Student: Which surface of the target does this binder cover?

Tutor: A mostly helical face of a DM2 domain-containing protein from Sphingomonas, where aromatic and aliphatic side chains lie among serines, an asparagine and several positive charges.

Student: The target sequence is MGEASLTISAVAVSPGKRHHKRRLSREETVATKKKAGAEEAAATQTKAGTGIHAAVQPSKELGVIVGNDALPRSEVISKVWGYIKSKNLQNPENKREILADADLQKVFGRDKCTMFEMNKYISQHLTKV

The starting design, a three-helix minibinder of 66 residues, is QPPVDPDERMEQSMFILFEAGPAGDREVEELIQSFAAKFSSEREREEFIRENRRAVRAYRAYLARQ

This is the structural model for those sequences.
Amino acid sequence: MGEASLTISAVAVSPGKRHHKRRLSREETVATKKKAGAEEAAATQTKAGTGIHAAVQPSKELGVIVGNDALPRSEVISKVWGYIKSKNLQNPENKREILADADLQKVFGRDKCTMFEMNKYISQHLTKV
Amino acid sequence: QPPVDPDERMEQSMFILFEAGPAGDREVEELIQSFAAKFSSEREREEFIRENRRAVRAYRAYLARQ
Repeated sequence: MGEASLTISAVAVSPGKRHHKRRLSREETVATKKKAGAEEAAATQTKAGTGIHAAVQPSKELGVIVGNDALPRSEVISKVWGYIKSKNLQNPENKREILADADLQKVFGRDKCTMFEMNKYISQHLTKV
Repeated sequence: QPPVDPDERMEQSMFILFEAGPAGDREVEELIQSFAAKFSSEREREEFIRENRRAVRAYRAYLARQ
């Protein structure tokens, strides 16, 4: 049974519900929700397996966007995505394509890329610490 | 409970793909499942899982060709 409609595609970050204490559902606190689904569940589920919270050192080029200090891999993605949205860098005809501004071009090595390419380029600009 | 914002879903999938490079199949599946648990609708959960499994397979094939 259990058939479901497709809700999301290649890139999304939203863990499930927390069956612990629903007192965490203080919905009005709000602002934190921008990463509630991603951050809370991601931190919980990945702390043991993937090293998602392992700090990485961004390159100088990537650091213009995410800062020069080592940070967790999850924060890299959150900061890059926040940058892309704040600068409106998604192609309006294809939101899975990113149109790089001058700073992102230094990371991508080109003026646009797909989600697959972007993840590869960002990974190439990170060093394990 | 409000549905997951489309932009938030996009960020979630970006993160799953980002980890699909260094992590093995089991770790990535656990990640997908943990994000999927955020959906209260079983239908939305299964679609999220199916979509991201497909995306991870495609991304890994892309990486293997690089």

How should I read the comparisons?

Tutor: Every verdict on binding, like every structure, is computed rather than measured. Mutations are always in the binder. Each mutant is made from and compared with the reference, meaning the best design so far.

Student: What happens with Asp7→Tyr/Lys38→Ile?

Tutor: The mutant is predicted to bind far worse. Asp7, in helix 1, lies against target Lys85, while Lys38 in helix 2 has no lasting contact. Losing a negative charge beside that target lysine may matter, but the mutant cannot be placed reliably, and neither mutation is isolated.

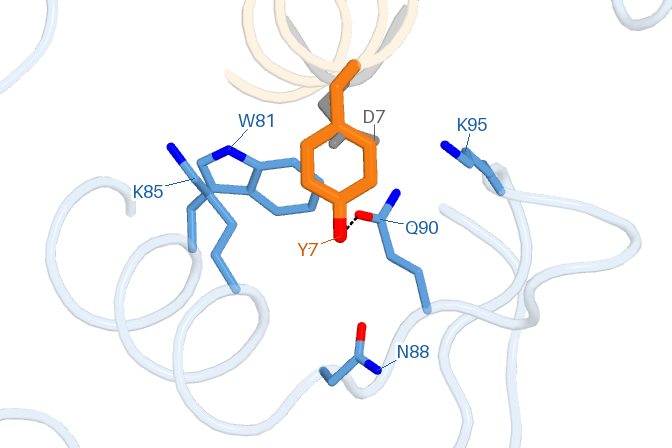
Asp7→Tyr near target Trp81 and Lys85, with the old side chain gray, the new one orange and target residues blue. Throughout, dashed lines are the polar contacts of just the one model drawn; the text follows the consensus of the predictions, so the two can differ.

Student: And Tyr62→Glu alone?

Tutor: That is predicted to be very harmful. Tyr62, in helix 3, rests against target Phe116, Glu117 and Lys120 and hydrogen-bonds to the lysine. No convincing complex emerges with glutamate, which presumably sacrifices the ring's packing and brings a like charge toward target Glu117.

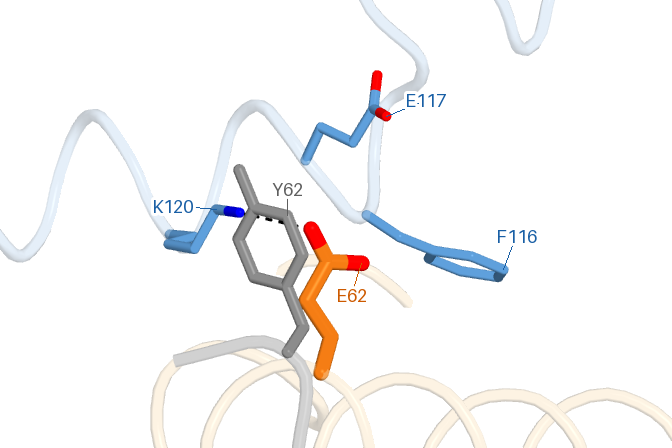
Tyr62→Glu beside target Phe116, Glu117 and Lys120.

Student: How does Glu11→Val/Gln12→Ser/Ala36→Tyr fare?

Tutor: It is predicted to bind much worse, with no dependable pose. Of the original residues, only Glu11 steadily meets the target, hydrogen-bonding to its Ser78 and leaning on its Trp81. Valine is shorter and cannot make that bond, though the other mutations may contribute.

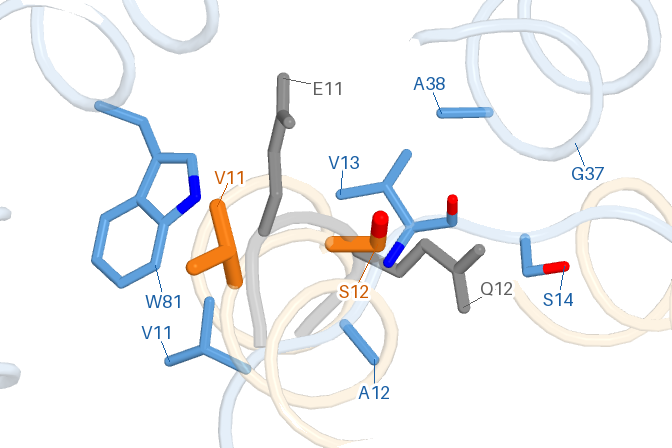
Glu11→Val/Gln12→Ser laid onto the reference pose, near target Ser14 and Trp81.

Student: What about Ala37→Gly/Asn52→Leu/Ala58→Ile?

Tutor: Together they are predicted to be strongly harmful. Ala58 in helix 3 touches target Phe116; the other two lack steady contacts. Isoleucine might crowd that ring, or glycine might loosen helix 2, but the mutant's placement is too uncertain to tell.

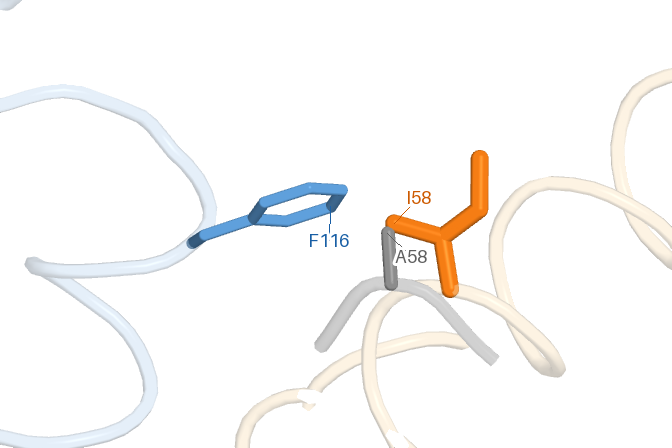
Ala58→Ile next to target Phe116.

Student: What does Asp7→Leu/Glu19→Gly/Ser34→Ala do?

Tutor: It is predicted to be harmless but no gain, so the reference stays. The pose shifts: Leu7 grazes target Trp81 and Gln90 instead of meeting target Lys85, and Gly19 brushes target Ile52, giving up Glu19's salt bridge to target Arg73. Position 34 stays out of contact. Apparently neither acid is indispensable.

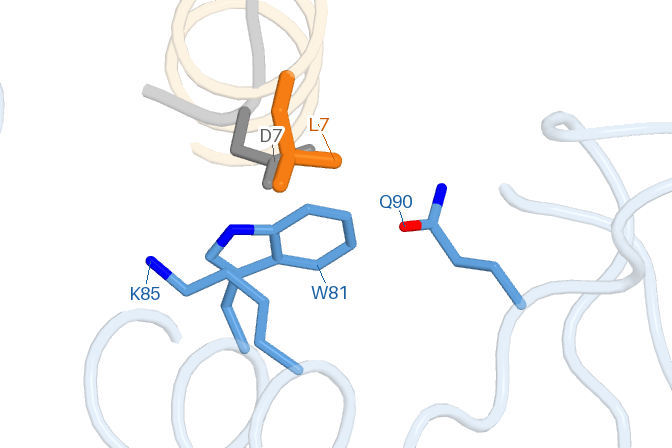
Asp7→Leu with target Trp81, Lys85 and Gln90.

Student: And Glu19→Arg/Glu46→Tyr/Glu51→Ile?

Tutor: This mutant is predicted to bind far worse and finds no trustworthy pose. Since Glu19's salt bridge seems dispensable, repulsion between the new arginine and target Arg73 is a better guess. The two helix 3 glutamates make no steady target contact, but replacing them could disturb the fold.

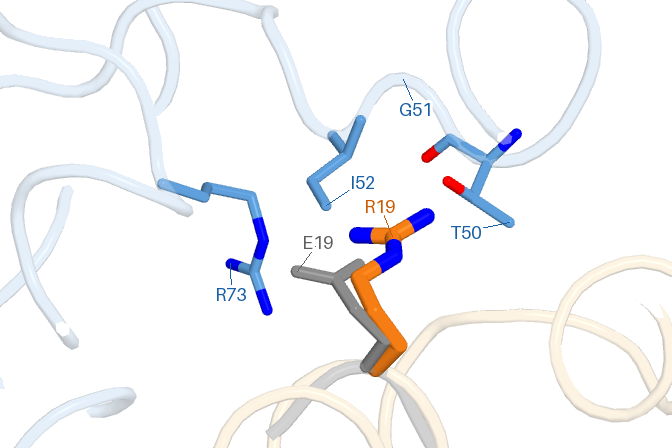
Glu19→Arg laid onto the reference pose, near target Ile52 and Arg73.

Student: How about Phe18→Tyr/Glu47→His?

Tutor: The pair is predicted to be very harmful. Phe18, in helix 1, sits among target Arg73, Ile77, Asn119, Ile122, Ser123 and Leu126, whereas Glu47 has no regular partner there. An added hydroxyl may not fit that pocket, although no reliable complex is available to show it.

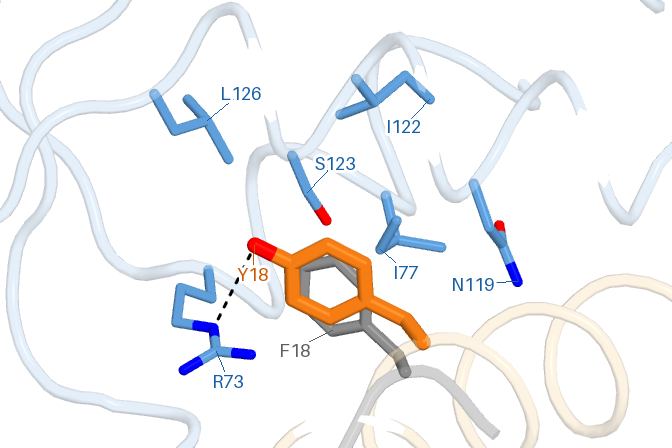
Phe18→Tyr among target Arg73, Ile77, Asn119, Ile122, Ser123 and Leu126.

Student: What comes of Ser13→Thr/Phe18→Gln/Glu19→Tyr?

Tutor: It is predicted to bind better and becomes the reference. In a shifted pose, Gln18 trades some of phenylalanine's hydrophobic contacts for hydrogen bonds to target Arg73, Asn119 and Ser123. Tyr19 replaces the salt bridge with packing against target Ile52 and Arg73, and binder Tyr59 gains a hydrogen bond to the backbone of target Lys120. Thr13 has no steady contact. Satisfying the pocket's polar groups plausibly helps, but no single mutation can take the credit.

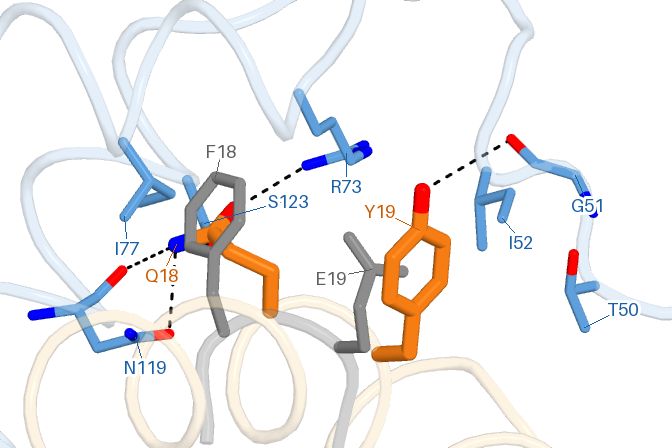
Phe18→Gln/Glu19→Tyr with target Ile52, Arg73, Asn119 and Ser123.

Student: From there, what about Glu11→Asn/Gln18→Val?

Tutor: That combination is predicted to bind much worse, leaving the pose unresolved. Valine cannot reproduce Gln18's side-chain hydrogen bonds, and asparagine may reach target Trp81 less well than Glu11 does. Either could be responsible.

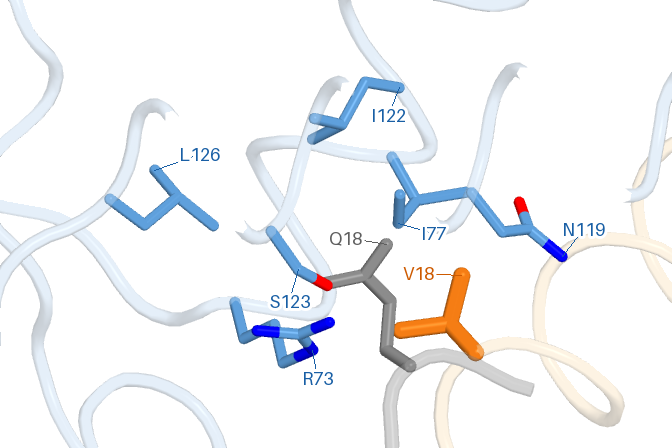
Gln18→Val amid target Arg73, Ile77, Asn119 and Ser123.

Student: And Glu27→Ser/Leu31→Phe/Gln66→Asp?

Tutor: These are predicted to be harmful. In helix 2, position 27 still lacks a steady contact and position 31 still touches target Ile52. At the binder's tail, Asp66 turns a hydrogen bond to target Lys120 into a salt bridge, but Tyr62 loses its own bond to that lysine. That may be a poor exchange, even with Glu11 regaining its bond to target Ser78.

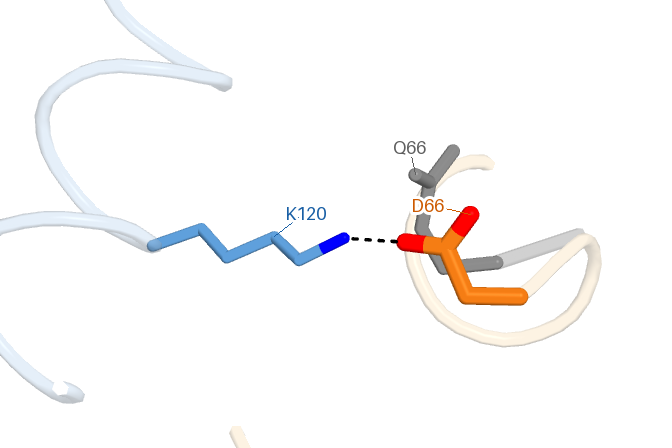
Gln66→Asp beside target Lys120, with the old binder laid onto the new pose.

Student: What does Phe15→Lys do by itself?

Tutor: This mutant is predicted to bind far better and takes over as the reference. Phe15, in helix 1, lies against target Ile52, Arg73 and Ser74. Lysine instead runs along target Ser74, Ile77 and Ser78, hydrogen-bonding to the last. Binder Gln18 and Pro22 gain packing against target Arg73, and Tyr19 bonds to the backbone of target Ser74. Removing the bulky ring may let these neighbours settle.

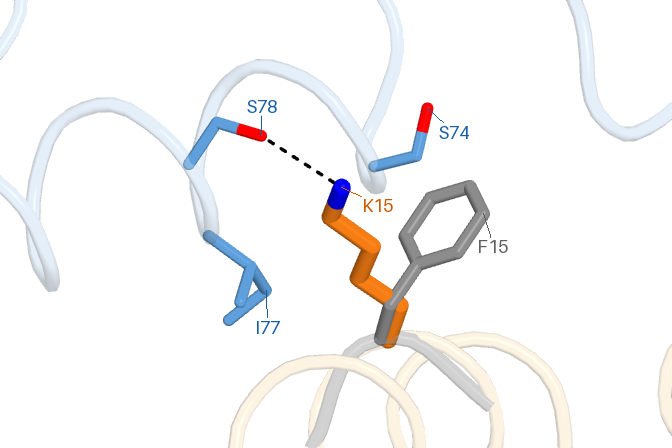
Phe15→Lys with target Ser74, Ile77 and Ser78, the old binder laid onto the new pose.

Student: How does Tyr62→Met compare?

Tutor: It is predicted to bind worse. Methionine still touches target Phe116 and Lys120, but contact with target Glu117 disappears, as do the hydrogen bonds from binder positions 62 and 66 to that lysine. Hydrophobic packing seems to do only part of tyrosine's job.

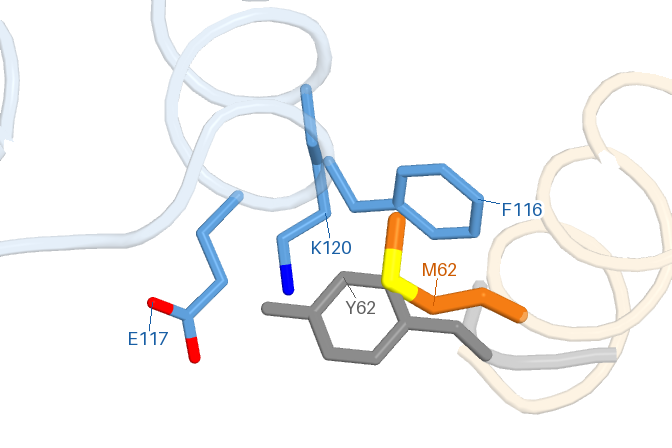
Tyr62→Met beside target Phe116, Glu117 and Lys120.

Student: What about Asp7→Tyr/Met10→Arg/Leu17→Arg?

Tutor: The set is predicted to be severely harmful, and no credible pose results. In the reference, Asp7 forms a salt bridge with target Lys85, Met10 touches target Trp81, Arg96 and Met115, and Leu17 covers target Phe116. Arginines probably suit this greasy patch with its positive rim poorly, though their effects are not separated from the tyrosine's.

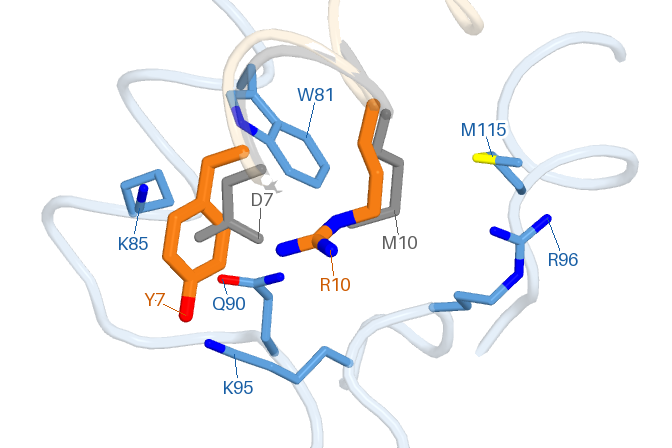
Asp7→Tyr/Met10→Arg laid onto the reference pose, near target Trp81, Lys85, Arg96 and Met115.

Student: And Glu11→Arg/Lys15→Phe/Tyr19→Glu?

Tutor: It is predicted to bind far worse. Arg11 keeps the contact with target Trp81, but Phe15 loses the hydrogen bond to target Ser78. Glu19 retains only packing against target Ile52, without tyrosine's bonds to the target backbone, and Pro22 leaves target Arg73. Undoing Phe15→Lys probably explains part of the drop.

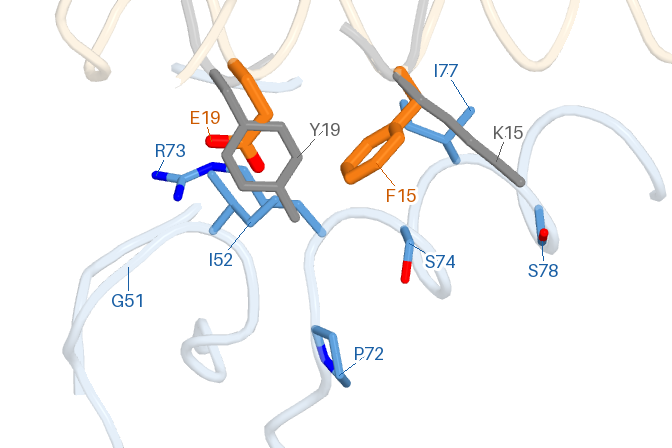
Lys15→Phe/Tyr19→Glu with target Ile52, Arg73, Ser74, Ile77 and Ser78.

Student: What happens with Met14→Leu/Pro22→Val?

Tutor: This pair in helix 1 is predicted to be helpful, and both mutations enter the reference. Leu14 keeps methionine's contacts with target Trp81, Met115 and Met118 but not target Ile77, while Val22 touches target Arg73 as proline does. As the pose shifts, Asp7 gains a backbone hydrogen bond to target Trp81, and Tyr19 loses its bond to the backbone of target Ile52. The contacts alone do not clearly explain the gain.

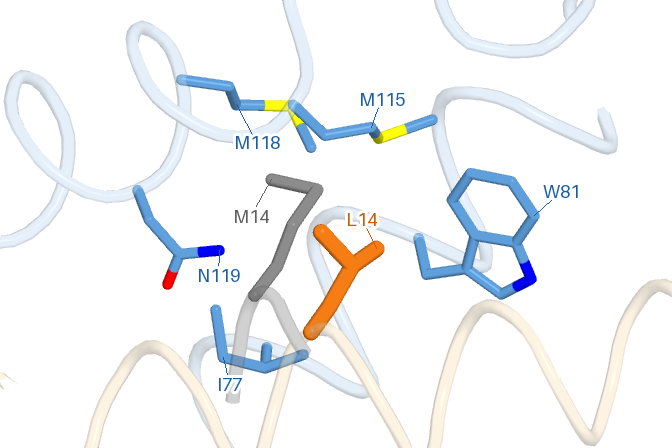
Met14→Leu among target Ile77, Trp81, Met115 and Met118.

Student: How about Lys15→Ile?

Tutor: The mutation is predicted to be harmless, leaving things about level, so the reference keeps lysine. Isoleucine holds on to target Ser74 and Ile77 but not Ser78. In the shifted pose, Glu11 packs against that serine and Leu14 gains a backbone hydrogen bond to target Asn119. Lysine's charge and hydrogen bond therefore look replaceable.

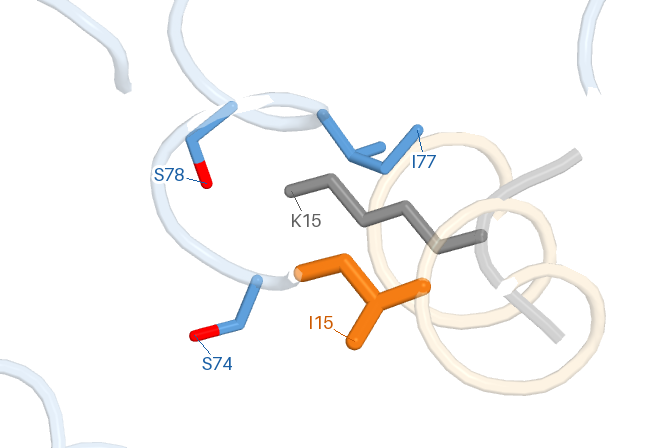
Lys15→Ile beside target Ser74, Ile77 and Ser78.

Student: What does Tyr59→Ile do?

Tutor: With that change the design is predicted to bind much worse. Tyr59, in helix 3, lies against target Phe116 and Asn119 and bonds to the backbone of target Lys120; isoleucine makes no lasting contact. The binder moves, and its Gln18 loses hydrogen bonds to target Arg73 and Asn119. This tyrosine seems to help position helix 1 as well.

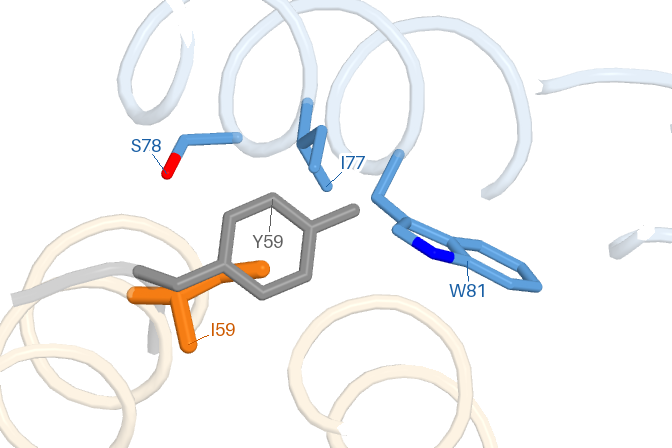
Tyr59→Ile with target Ile77, Ser78 and Trp81, the old binder laid onto the new pose.

Student: And Lys15→Leu/Ser41→Gln?

Tutor: The mutant is predicted to bind worse. Leucine touches target Ser74 and Ile77 but loses Ser78, and binder Tyr19 loses its packing and hydrogen bond with target Ser74. Since isoleucine is tolerated without lysine's bond, the disturbance of Tyr19 is the likelier cause. The loop mutation at 41, though out of contact, cannot be excluded.

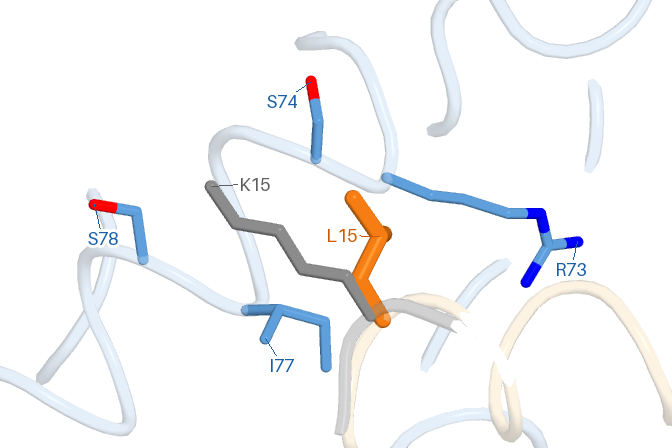
Lys15→Leu near target Arg73, Ser74, Ile77 and Ser78.

Student: Which design comes out best overall?

Tutor: The one carrying Ser13→Thr/Met14→Leu/Phe15→Lys/Phe18→Gln/Glu19→Tyr/Pro22→Val. It is predicted to bind far better than the start, with a confidently modelled interface. Its sequence is QPPVDPDERMEQTLKILQYAGVAGDREVEELIQSFAAKFSSEREREEFIRENRRAVRAYRAYLARQ

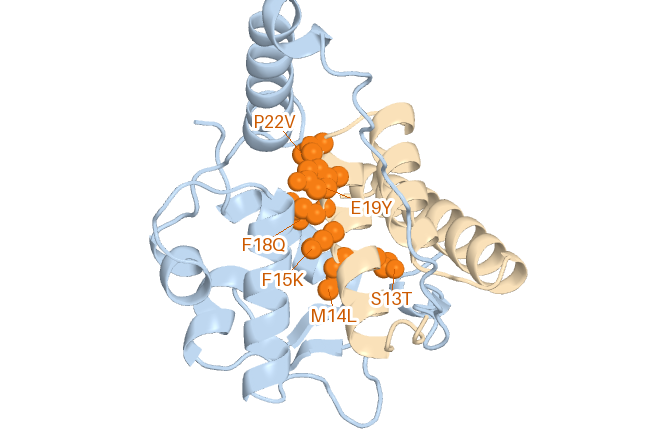
The whole final complex, with the target pale blue, the binder pale orange and side chains that differ from the start as orange spheres.

Student: So what does this target want from a binder?

Tutor: The predictions favor an interface carried by helices 1 and 3. On helix 1, hydrophobic side chains at 10, 14 and 17 cover target Trp81, Met115, Phe116 and Met118, with Glu11 alongside. Position 15 does well with lysine or isoleucine. Gln18 supplies hydrogen bonds to target Arg73, Asn119 and Ser123, while Tyr19 covers target Ile52. On helix 3, tyrosines at 59 and 62 combine ring packing against target Phe116 with hydrogen bonds to target Lys120, beside a small Ala58.

The predictions argue most directly against phenylalanine at 15 and against replacing either helix 3 tyrosine. More tentatively, because these mutations come in groups, they disfavor arginine at 10, 17 or 19, tyrosine at 7, tyrosine or valine at 18, extra bulk at 58, and replacing Glu11.